Target, the CSON005135 protein of Culicoides, possibly a single domain of it: MKFSLIFICFSLGLLKMNFGVSAEEDPNEEKIKMAEQFAESCYGKDGTTKADFDFMFREKHLPETRPQKCLGACMHEQFETIKDNKFNRETFVALLKGVANDEKKNPVIEEMGETCEKIVEEDRCELAHKLTLCFIEVAEKHGYDFQKLQNGEI

Starting binder, a 70-residue minibinder: MSEELKEAKELHDELIVARIFAKFFYNQARKRAEEGDEEAAEAARELGELVAELEELIRVAEEEIRELEQ

Here is the predicted structure of the unmutated complex.
Amino acid sequence: MKFSLIFICFSLGLLKMNFGVSAEEDPNEEKIKMAEQFAESCYGKDGTTKADFDFMFREKHLPETRPQKCLGACMHEQFETIKDNKFNRETFVALLKGVANDEKKNPVIEEMGETCEKIVEEDRCELAHKLTLCFIEVAEKHGYDFQKLQNGEI
Amino acid sequence: MSEELKEAKELHDELIVARIFAKFFYNQARKRAEEGDEEAAEAARELGELVAELEELIRVAEEEIRELEQ
């Protein structure tokens, strides 16, 4: 039991270590490297490649092709934020709160979960895409840039 | 919201995140074990036990939250 609690704190610490990076390093590089570990099992599925990861996460573009949308779905599925072709609000909110690590942002994160849970889409890749657009819309409504929020920058 | 309910929800969030990472590392260890890595096989067994423990703790936390919200 005690070791399980230490593991939980260590896991959350790993997520949070991508914040407050010194001016000497790219503050997002550690998060991108962690995300890439999750993306590696997605390559080769639905035509997804490392180039799609680089386009979306290193060059910071929204998905433009089906393989890119499917990479988003695959990553959501590994995080269990999409499960059984449905948005898993509970897991998404828990994960994003941990990544943002800022209690002032928790109400916006809860609103993302509540608002975007209403999306219905049969295609898992299009579901992931619509979820991203929905998260952006909610964040911008409250003056946040979702990509910066997701990276813990604001 | 009561302080007890807030603490239960925070713990629940932490448990969910821990399960995500435990499952990820479990799957990585299992793949390496299938390739013959004996250290990975041991890690997969330990991570599998951790995942099961986390699932039980999550269930208990969810039940506690339901009781506190009634």

The site is a largely helical patch of the target, with a hydrophobic center (Phe38, Phe79, Ala94, Leu95) and acidic residues around it (Glu80, Glu90, Glu103). The starting binder lays its first helix across this patch, from Glu10 to Phe24, while Glu62 of its second helix lies near target Glu90. All structures and effects described here come from computation, and none has been measured. Each variant is compared with its parent, the best design up to that point.

The first variant changes Ala18 to Asp in the first helix, where the alanine only grazes target Phe7. The predicted effect is neutral, and the parent stays. The binder shifts on the target and Asp18 finds no lasting partner, which suggests that this position is peripheral enough to tolerate a charge.

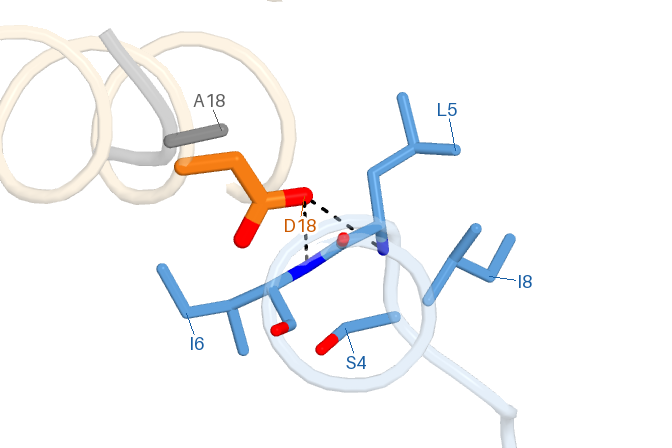
Ala18 to Asp near target Ser4, Leu5, Ile6 and Ile8, with the old side chain gray, the new one orange and target residues blue, as in all the close-ups. Here and below, any dashes link polar atoms that lie close in one sampled model; the discussion ignores those that don't recur across predictions.

Binder Asp13, which rests against target Ala94, is next lengthened to Glu. The calculation has no preference, so Asp is kept. Glu13 still meets Ala94 and forms a salt bridge with target Lys97, but it also approaches target Glu110. The attraction and the repulsion may cancel.

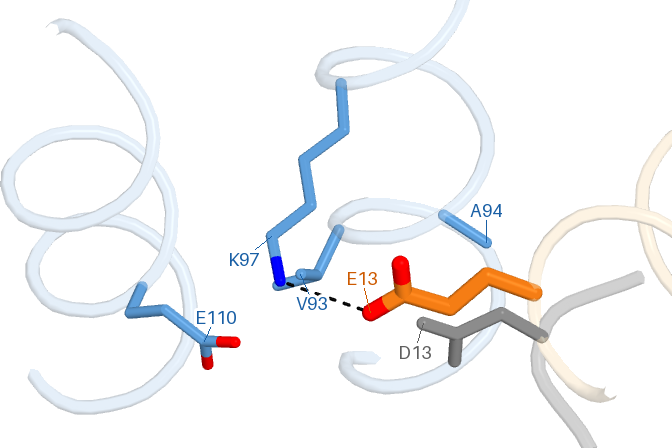
Asp13 to Glu, with target Val93, Ala94, Lys97 and Glu110.

In the second helix, Leu50 has no regular contact with the target and is changed to Ile. Predicted binding is about the same, and the change is dropped. Ile50 lies against target Phe10, while binder Lys23 settles onto target Glu80 and nears the like-charged Lys83. An extra hydrophobic contact away from the main patch seems to be worth little.

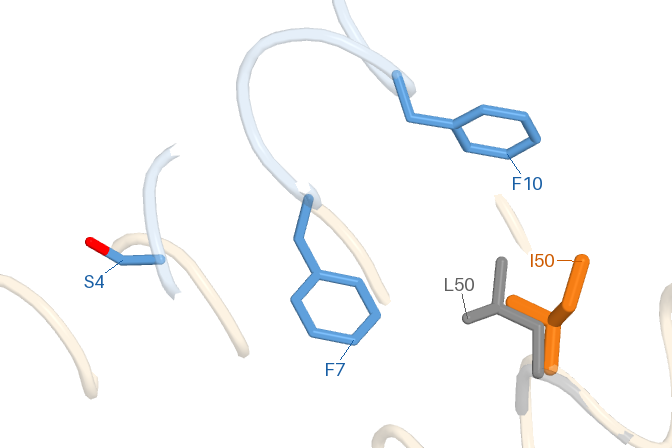
Leu50 to Ile, with target Ser4, Phe7 and Phe10.

Another variant changes Phe24 to Leu, removing a ring that sits on target Gln37 and Phe38. It is neither favored nor disfavored by the calculation, and Phe remains. Leu24 keeps target Phe38 and trades Gln37 for Gln78 and Phe79. In the shifted pose, binder Gln28 meets Phe38 and binder Phe21 leaves it. Position 24 apparently does not need an aromatic ring, since an aliphatic side chain serves about as well.

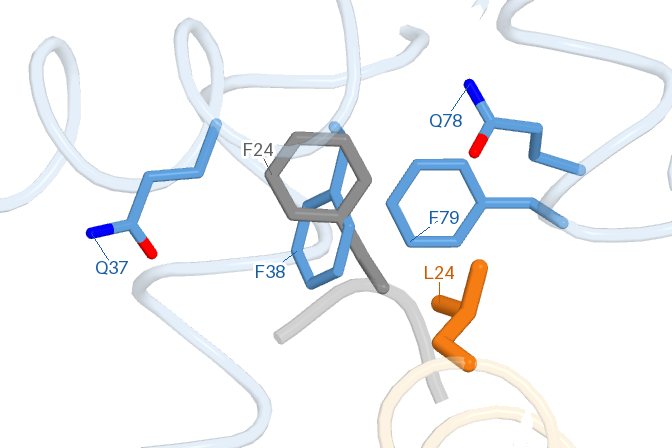
Phe24 to Leu, with target Gln37, Phe38, Gln78 and Phe79.

Its neighbor Phe25, which has no consistent partner on the target, is changed to Asn. The predicted effect is positive, and this variant becomes the parent. Asn25 has no such partner either, so direct contacts do not explain the gain. The pose does move, and removing a spare hydrophobic ring may let the helix seat differently.

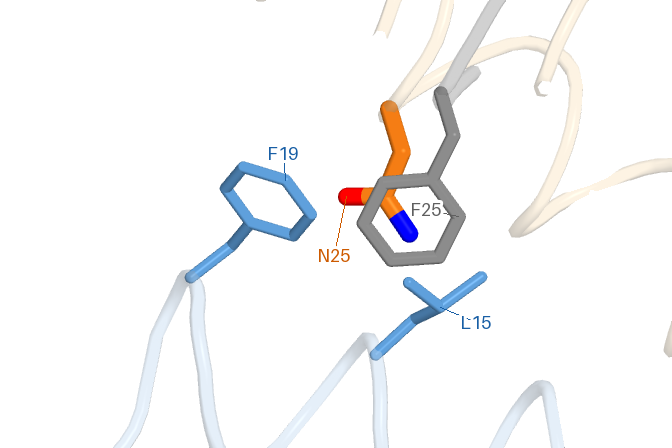
Phe25 to Asn, with target Leu15 and Phe19.

Next comes Ile16 to Ser, at a position that nestles against target Glu90, Thr91 and Ala94. This variant is predicted to bind worse and is set aside. Ser16 no longer holds onto the target, and the losses spread along the helix: binder His12 leaves Glu90, Asp13 loses the parent's salt bridge to Lys97, and Ile20 leaves Thr91. New contacts from binder Arg19 to target Glu80 and from binder Phe21 to target Phe79 do not make up for them. The branched hydrocarbon of Ile probably anchors this stretch in a way that a small polar residue cannot.

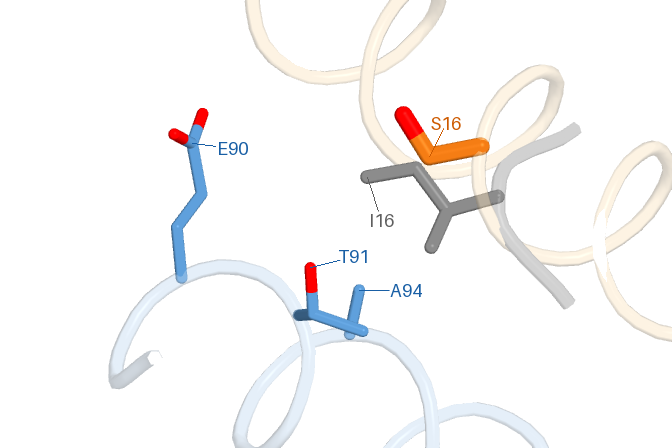
Ile16 to Ser, with target Glu90, Thr91 and Ala94.

In the parent, binder Phe21 lies on target Met34 and Phe38. Changing it to Ile is disfavored by the calculation, and Phe stays. Ile21 loses both partners and merely brushes target Leu14. Being hydrophobic is apparently not enough here. The reach and flat face of the phenyl ring likely suit the methionine and aromatic ring opposite.

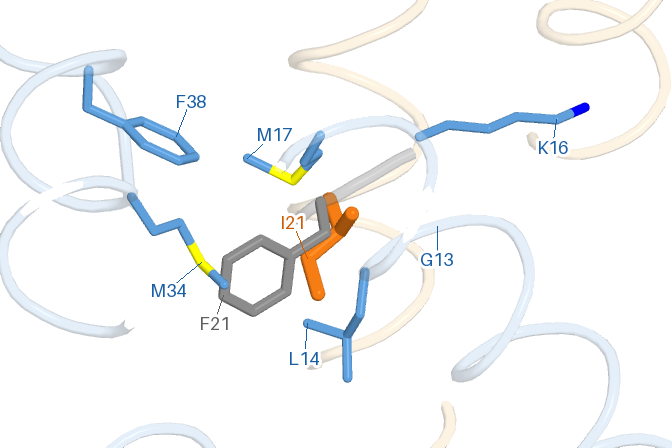
Phe21 to Ile, with target residues including Leu14, Met17, Met34 and Phe38.

One variant combines Val17 to Asp, Asn25 to Glu and Leu50 to Gln. The valine lightly touches target Ala94 and Leu95, while the other two make no lasting contact. The predicted effect is strongly negative, and none of the changes is kept. The complex cannot be modelled reliably, so there are no new contacts to read. A carboxylate facing nonpolar Ala94 and Leu95 is a plausible cause, since it would give up water without gaining a partner, but the three changes cannot be separated.

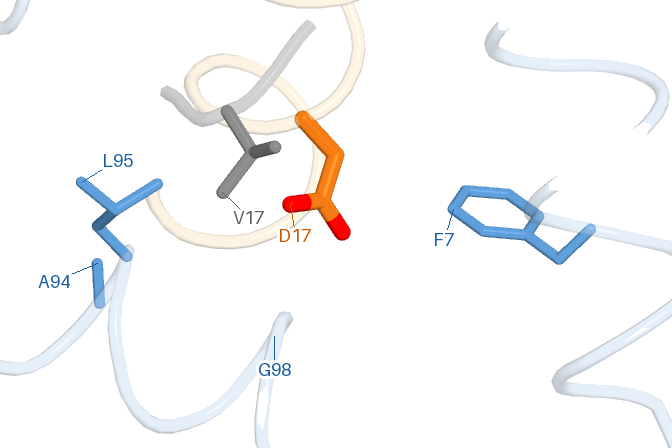
Val17 to Asp, with target Phe7, Ala94, Leu95 and Gly98.

Farther along the first helix, Asn27 does not engage the target and is changed to Arg. The variant is predicted to bind better and takes over as parent. Arg27 forms hydrogen bonds with target Gln78, including to its backbone. The long side chain and its guanidinium donors probably span a gap that Asn cannot, extending the interface at its polar edge.

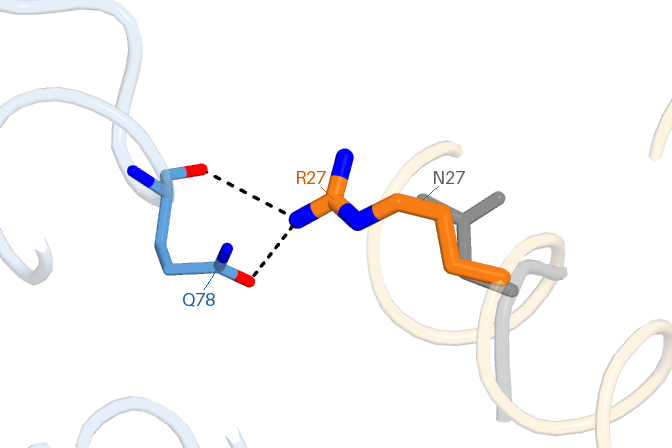
Asn27 to Arg, with target Gln78.

Near the binder's C-terminus, Glu69 has no partner on the target and is changed to Gln. The calculation is indifferent, and the parent stands. Gln69 is just as uninvolved, so a charge this far from the site seems to matter little.

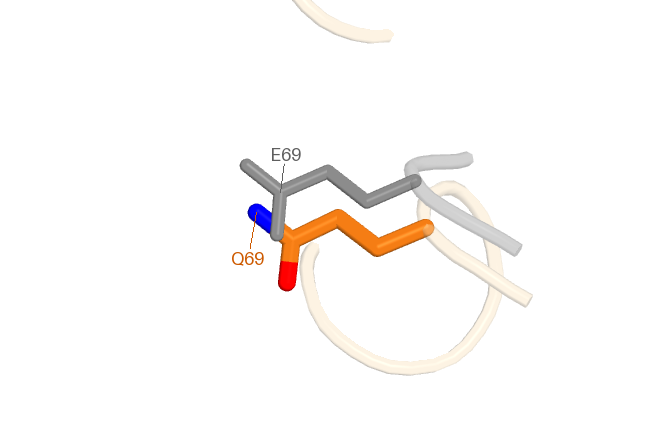
Glu69 to Gln, with no target residue close enough to be drawn.

Asp13 to Met, Glu14 to Asp and Ile20 to Tyr are then made together. Binder Asp13 touches target Ala94 and pairs with Lys97, Glu14 is free of the target, and Ile20 sits among target Phe38, Phe79, Thr91 and Leu95. The combination is strongly disfavored by the calculation and is discarded. Met13 keeps Ala94 but cannot form the salt bridge, and Asp14 remains uninvolved. Tyr20 leaves Thr91 and extends to target Met34 and Val99. Binder Ile16 moves from target Glu90 toward Leu95, and binder Val17 from Ala94 to Gly98. The large ring may push the helix out of position, though the lost salt bridge or the poorer helix former at 14 could also contribute.

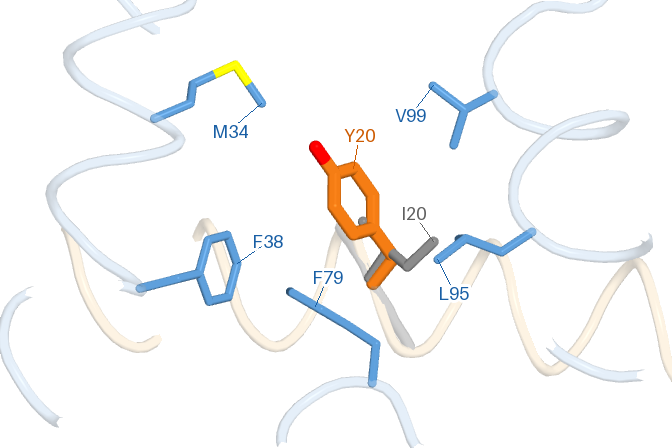
Ile20 to Tyr, with the old binder laid onto the new pose and target Met34, Phe38, Phe79, Leu95 and Val99 drawn.

The same Ile20, amid target Phe38, Phe79, Thr91 and Leu95, is now changed to Val on its own. Predicted binding is essentially unchanged, and the parent keeps Ile. Val20 retains Phe79 and Leu95 and gives up the others. A smaller beta-branched side chain appears sufficient, so filling more of this hollow need not help.

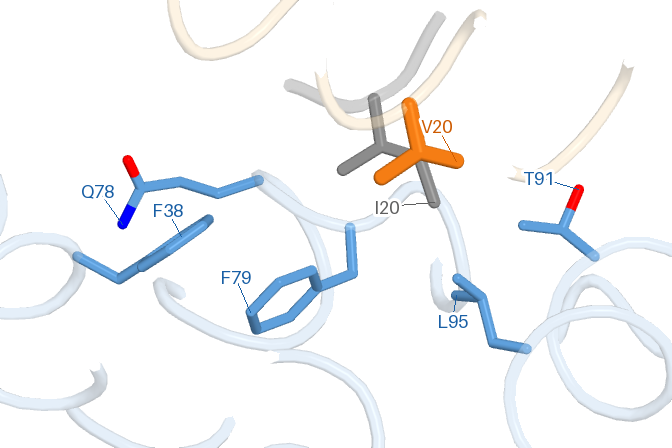
Ile20 to Val, with target Phe38, Gln78, Phe79, Thr91 and Leu95.

Another variant joins Ile20 to Leu, Phe21 to Tyr and Glu46 to Tyr. Binder Ile20 occupies that same hollow, Phe21 lies on target Met34 and Phe38, and Glu46 has no regular contact. It is predicted to bind much worse, and the parent is retained. Leu20 trades target Thr91 for Met34, Tyr21 leaves both its partners and only skims target Leu15, and Tyr46 finds nothing. Binder Asp13 also loses target Lys97, and binder Ile16 again slides from Glu90 toward Leu95. The displacement at 21 recalls the Ile variant and may mean that the hydroxyl is unwelcome, but no single change can be blamed.

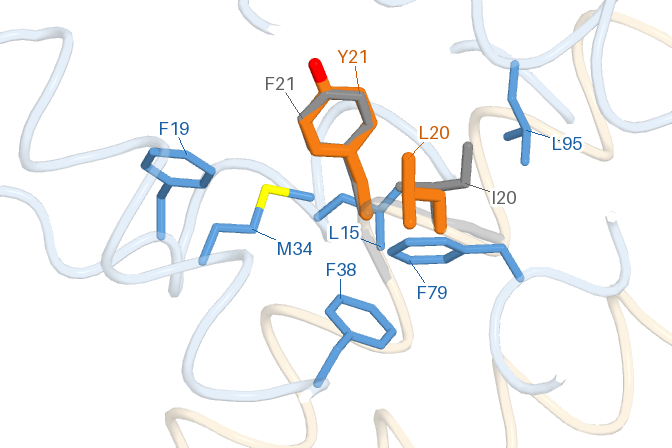
Ile20 to Leu and Phe21 to Tyr, with the old binder laid onto the new pose and target Leu15, Phe19, Met34, Phe38, Phe79 and Leu95 drawn.

Ala18 to Asp and Ile20 to Val then return, together with Lys23 to Arg. In the parent, Ala18 touches target Leu12, Ile20 sits in its hydrophobic hollow, and Lys23 lies against target Glu80 in a salt bridge. The calculation favors this variant, and all three changes pass into the new parent. Asp18 just grazes target Leu15, Val20 rests on target Phe79 and Glu80, and Arg23 keeps the salt bridge. The first two changes are neutral when made singly, which makes Arg23 a tempting explanation, as guanidinium pairs well with a carboxylate. It is never tested alone, however, and the gain may depend on the combination.

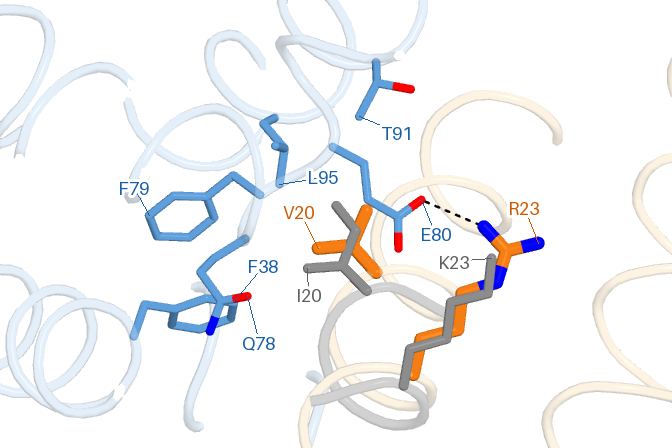
Ile20 to Val and Lys23 to Arg, with target Phe38, Gln78, Phe79, Glu80, Thr91 and Leu95.

The next variant carries Lys6 to Arg, Val17 to Asp and Phe21 to Gln. The lysine is at the fringe of target Glu103, the valine sits on target Ala94 and Leu95, and the phenylalanine covers target Met34 and Phe38. The predicted effect is negative and large, so the parent stays. No dependable pose emerges. Making two hydrophobic contact residues polar is a likelier cause than the conservative change at 6. Both variants containing Asp17 lack a reliable pose, which casts suspicion on it without isolating it.

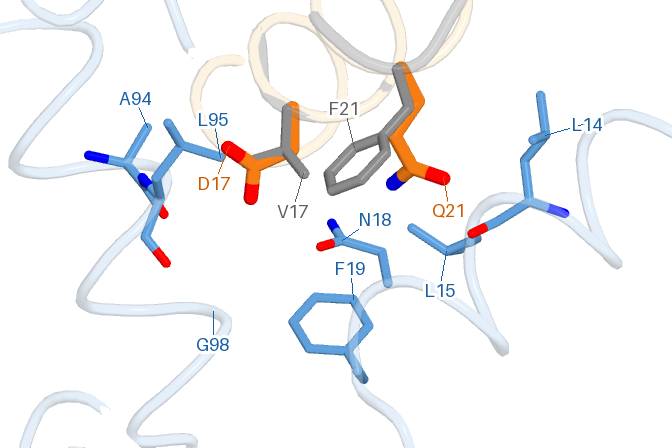
Phe21 to Gln and Val17 to Asp, with the variant laid onto the earlier design's pose and target residues including Leu15, Phe19, Ala94 and Leu95 drawn.

Binder His12, which leans on target Glu90, is changed to Lys. The variant is predicted to bind about as well as the parent and is not adopted. Lys12 replaces the packing contact with a salt bridge to Glu90. At the rim, where water competes for both charges, that is probably an even trade.

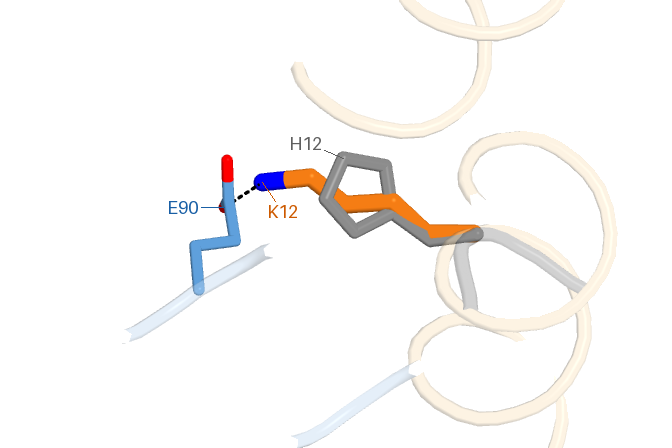
His12 to Lys, with target Glu90.

Binder Lys9, which has no stable contact with the target, is changed to Leu. The predicted effect is negligible, and Lys is kept. Leu9 does not engage the target either, so the added hydrophobic surface presumably has nothing to cover.

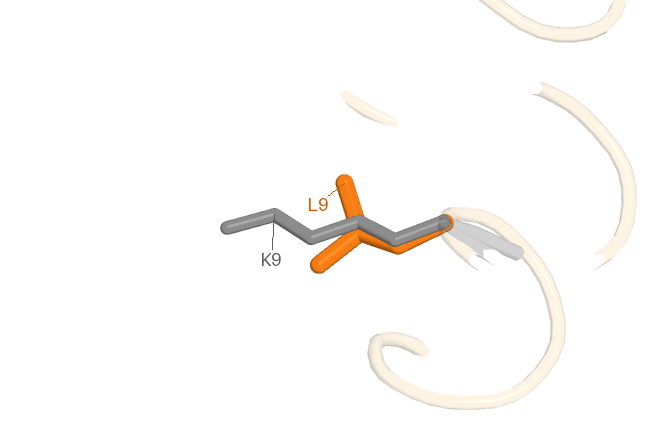
Lys9 to Leu, with no target residue close enough to be drawn.

The best design overall carries Ala18 to Asp, Ile20 to Val, Lys23 to Arg, Phe25 to Asn and Asn27 to Arg. It is predicted to bind much better than the starting binder, and its interface is modelled with confidence.

Its sequence is: MSEELKEAKELHDELIVDRVFARFNYRQARKRAEEGDEEAAEAARELGELVAELEELIRVAEEEIRELEQ

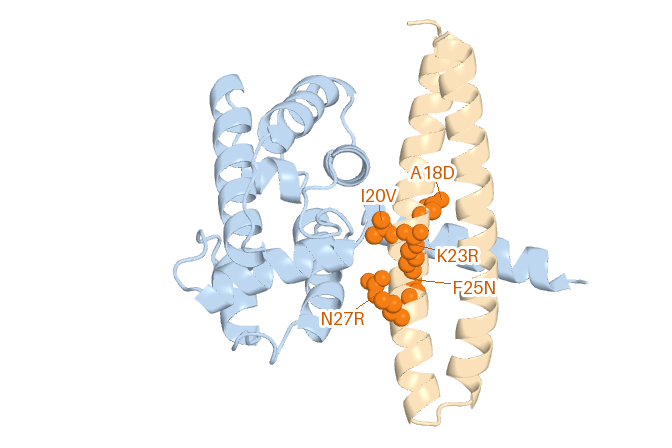
The whole final complex, with the target pale blue, the binder pale orange and the side chains that differ from the start as orange spheres.

For this target, the predictions favor a helix with a closely fitted hydrophobic stripe. Binder Ile16 covers target Thr91 and Ala94, and Val17 covers Ala94 and Leu95. At binder position 20, either Val or Ile suits the area around target Phe79. Binder Phe21 is the preferred partner for target Met34 and Phe38, while position 24 can meet Phe38 with either Phe or Leu.

Around that stripe, the calculation favors long polar reach from binder Arg27 to target Gln78, and Asn over Phe at position 25. The best design also pairs binder Arg23 with target Glu80 and binder Asp13 with target Lys97, though neither salt bridge is tested in isolation. Binder Glu10 and Glu62 still lie near the like charges of target Glu103 and Glu90, and the effect of changing them is unknown.

The predictions argue against a small polar residue at 16 and against Ile at 21. With less certainty, because they appear only in combinations, they also warn against Asp at 17, Tyr or Leu at 20, and Tyr or Gln at 21. The single changes tried at positions 9, 12, 13, 18, 50 and 69 leave predicted binding about where it is, even when they add a salt bridge or a hydrophobic contact.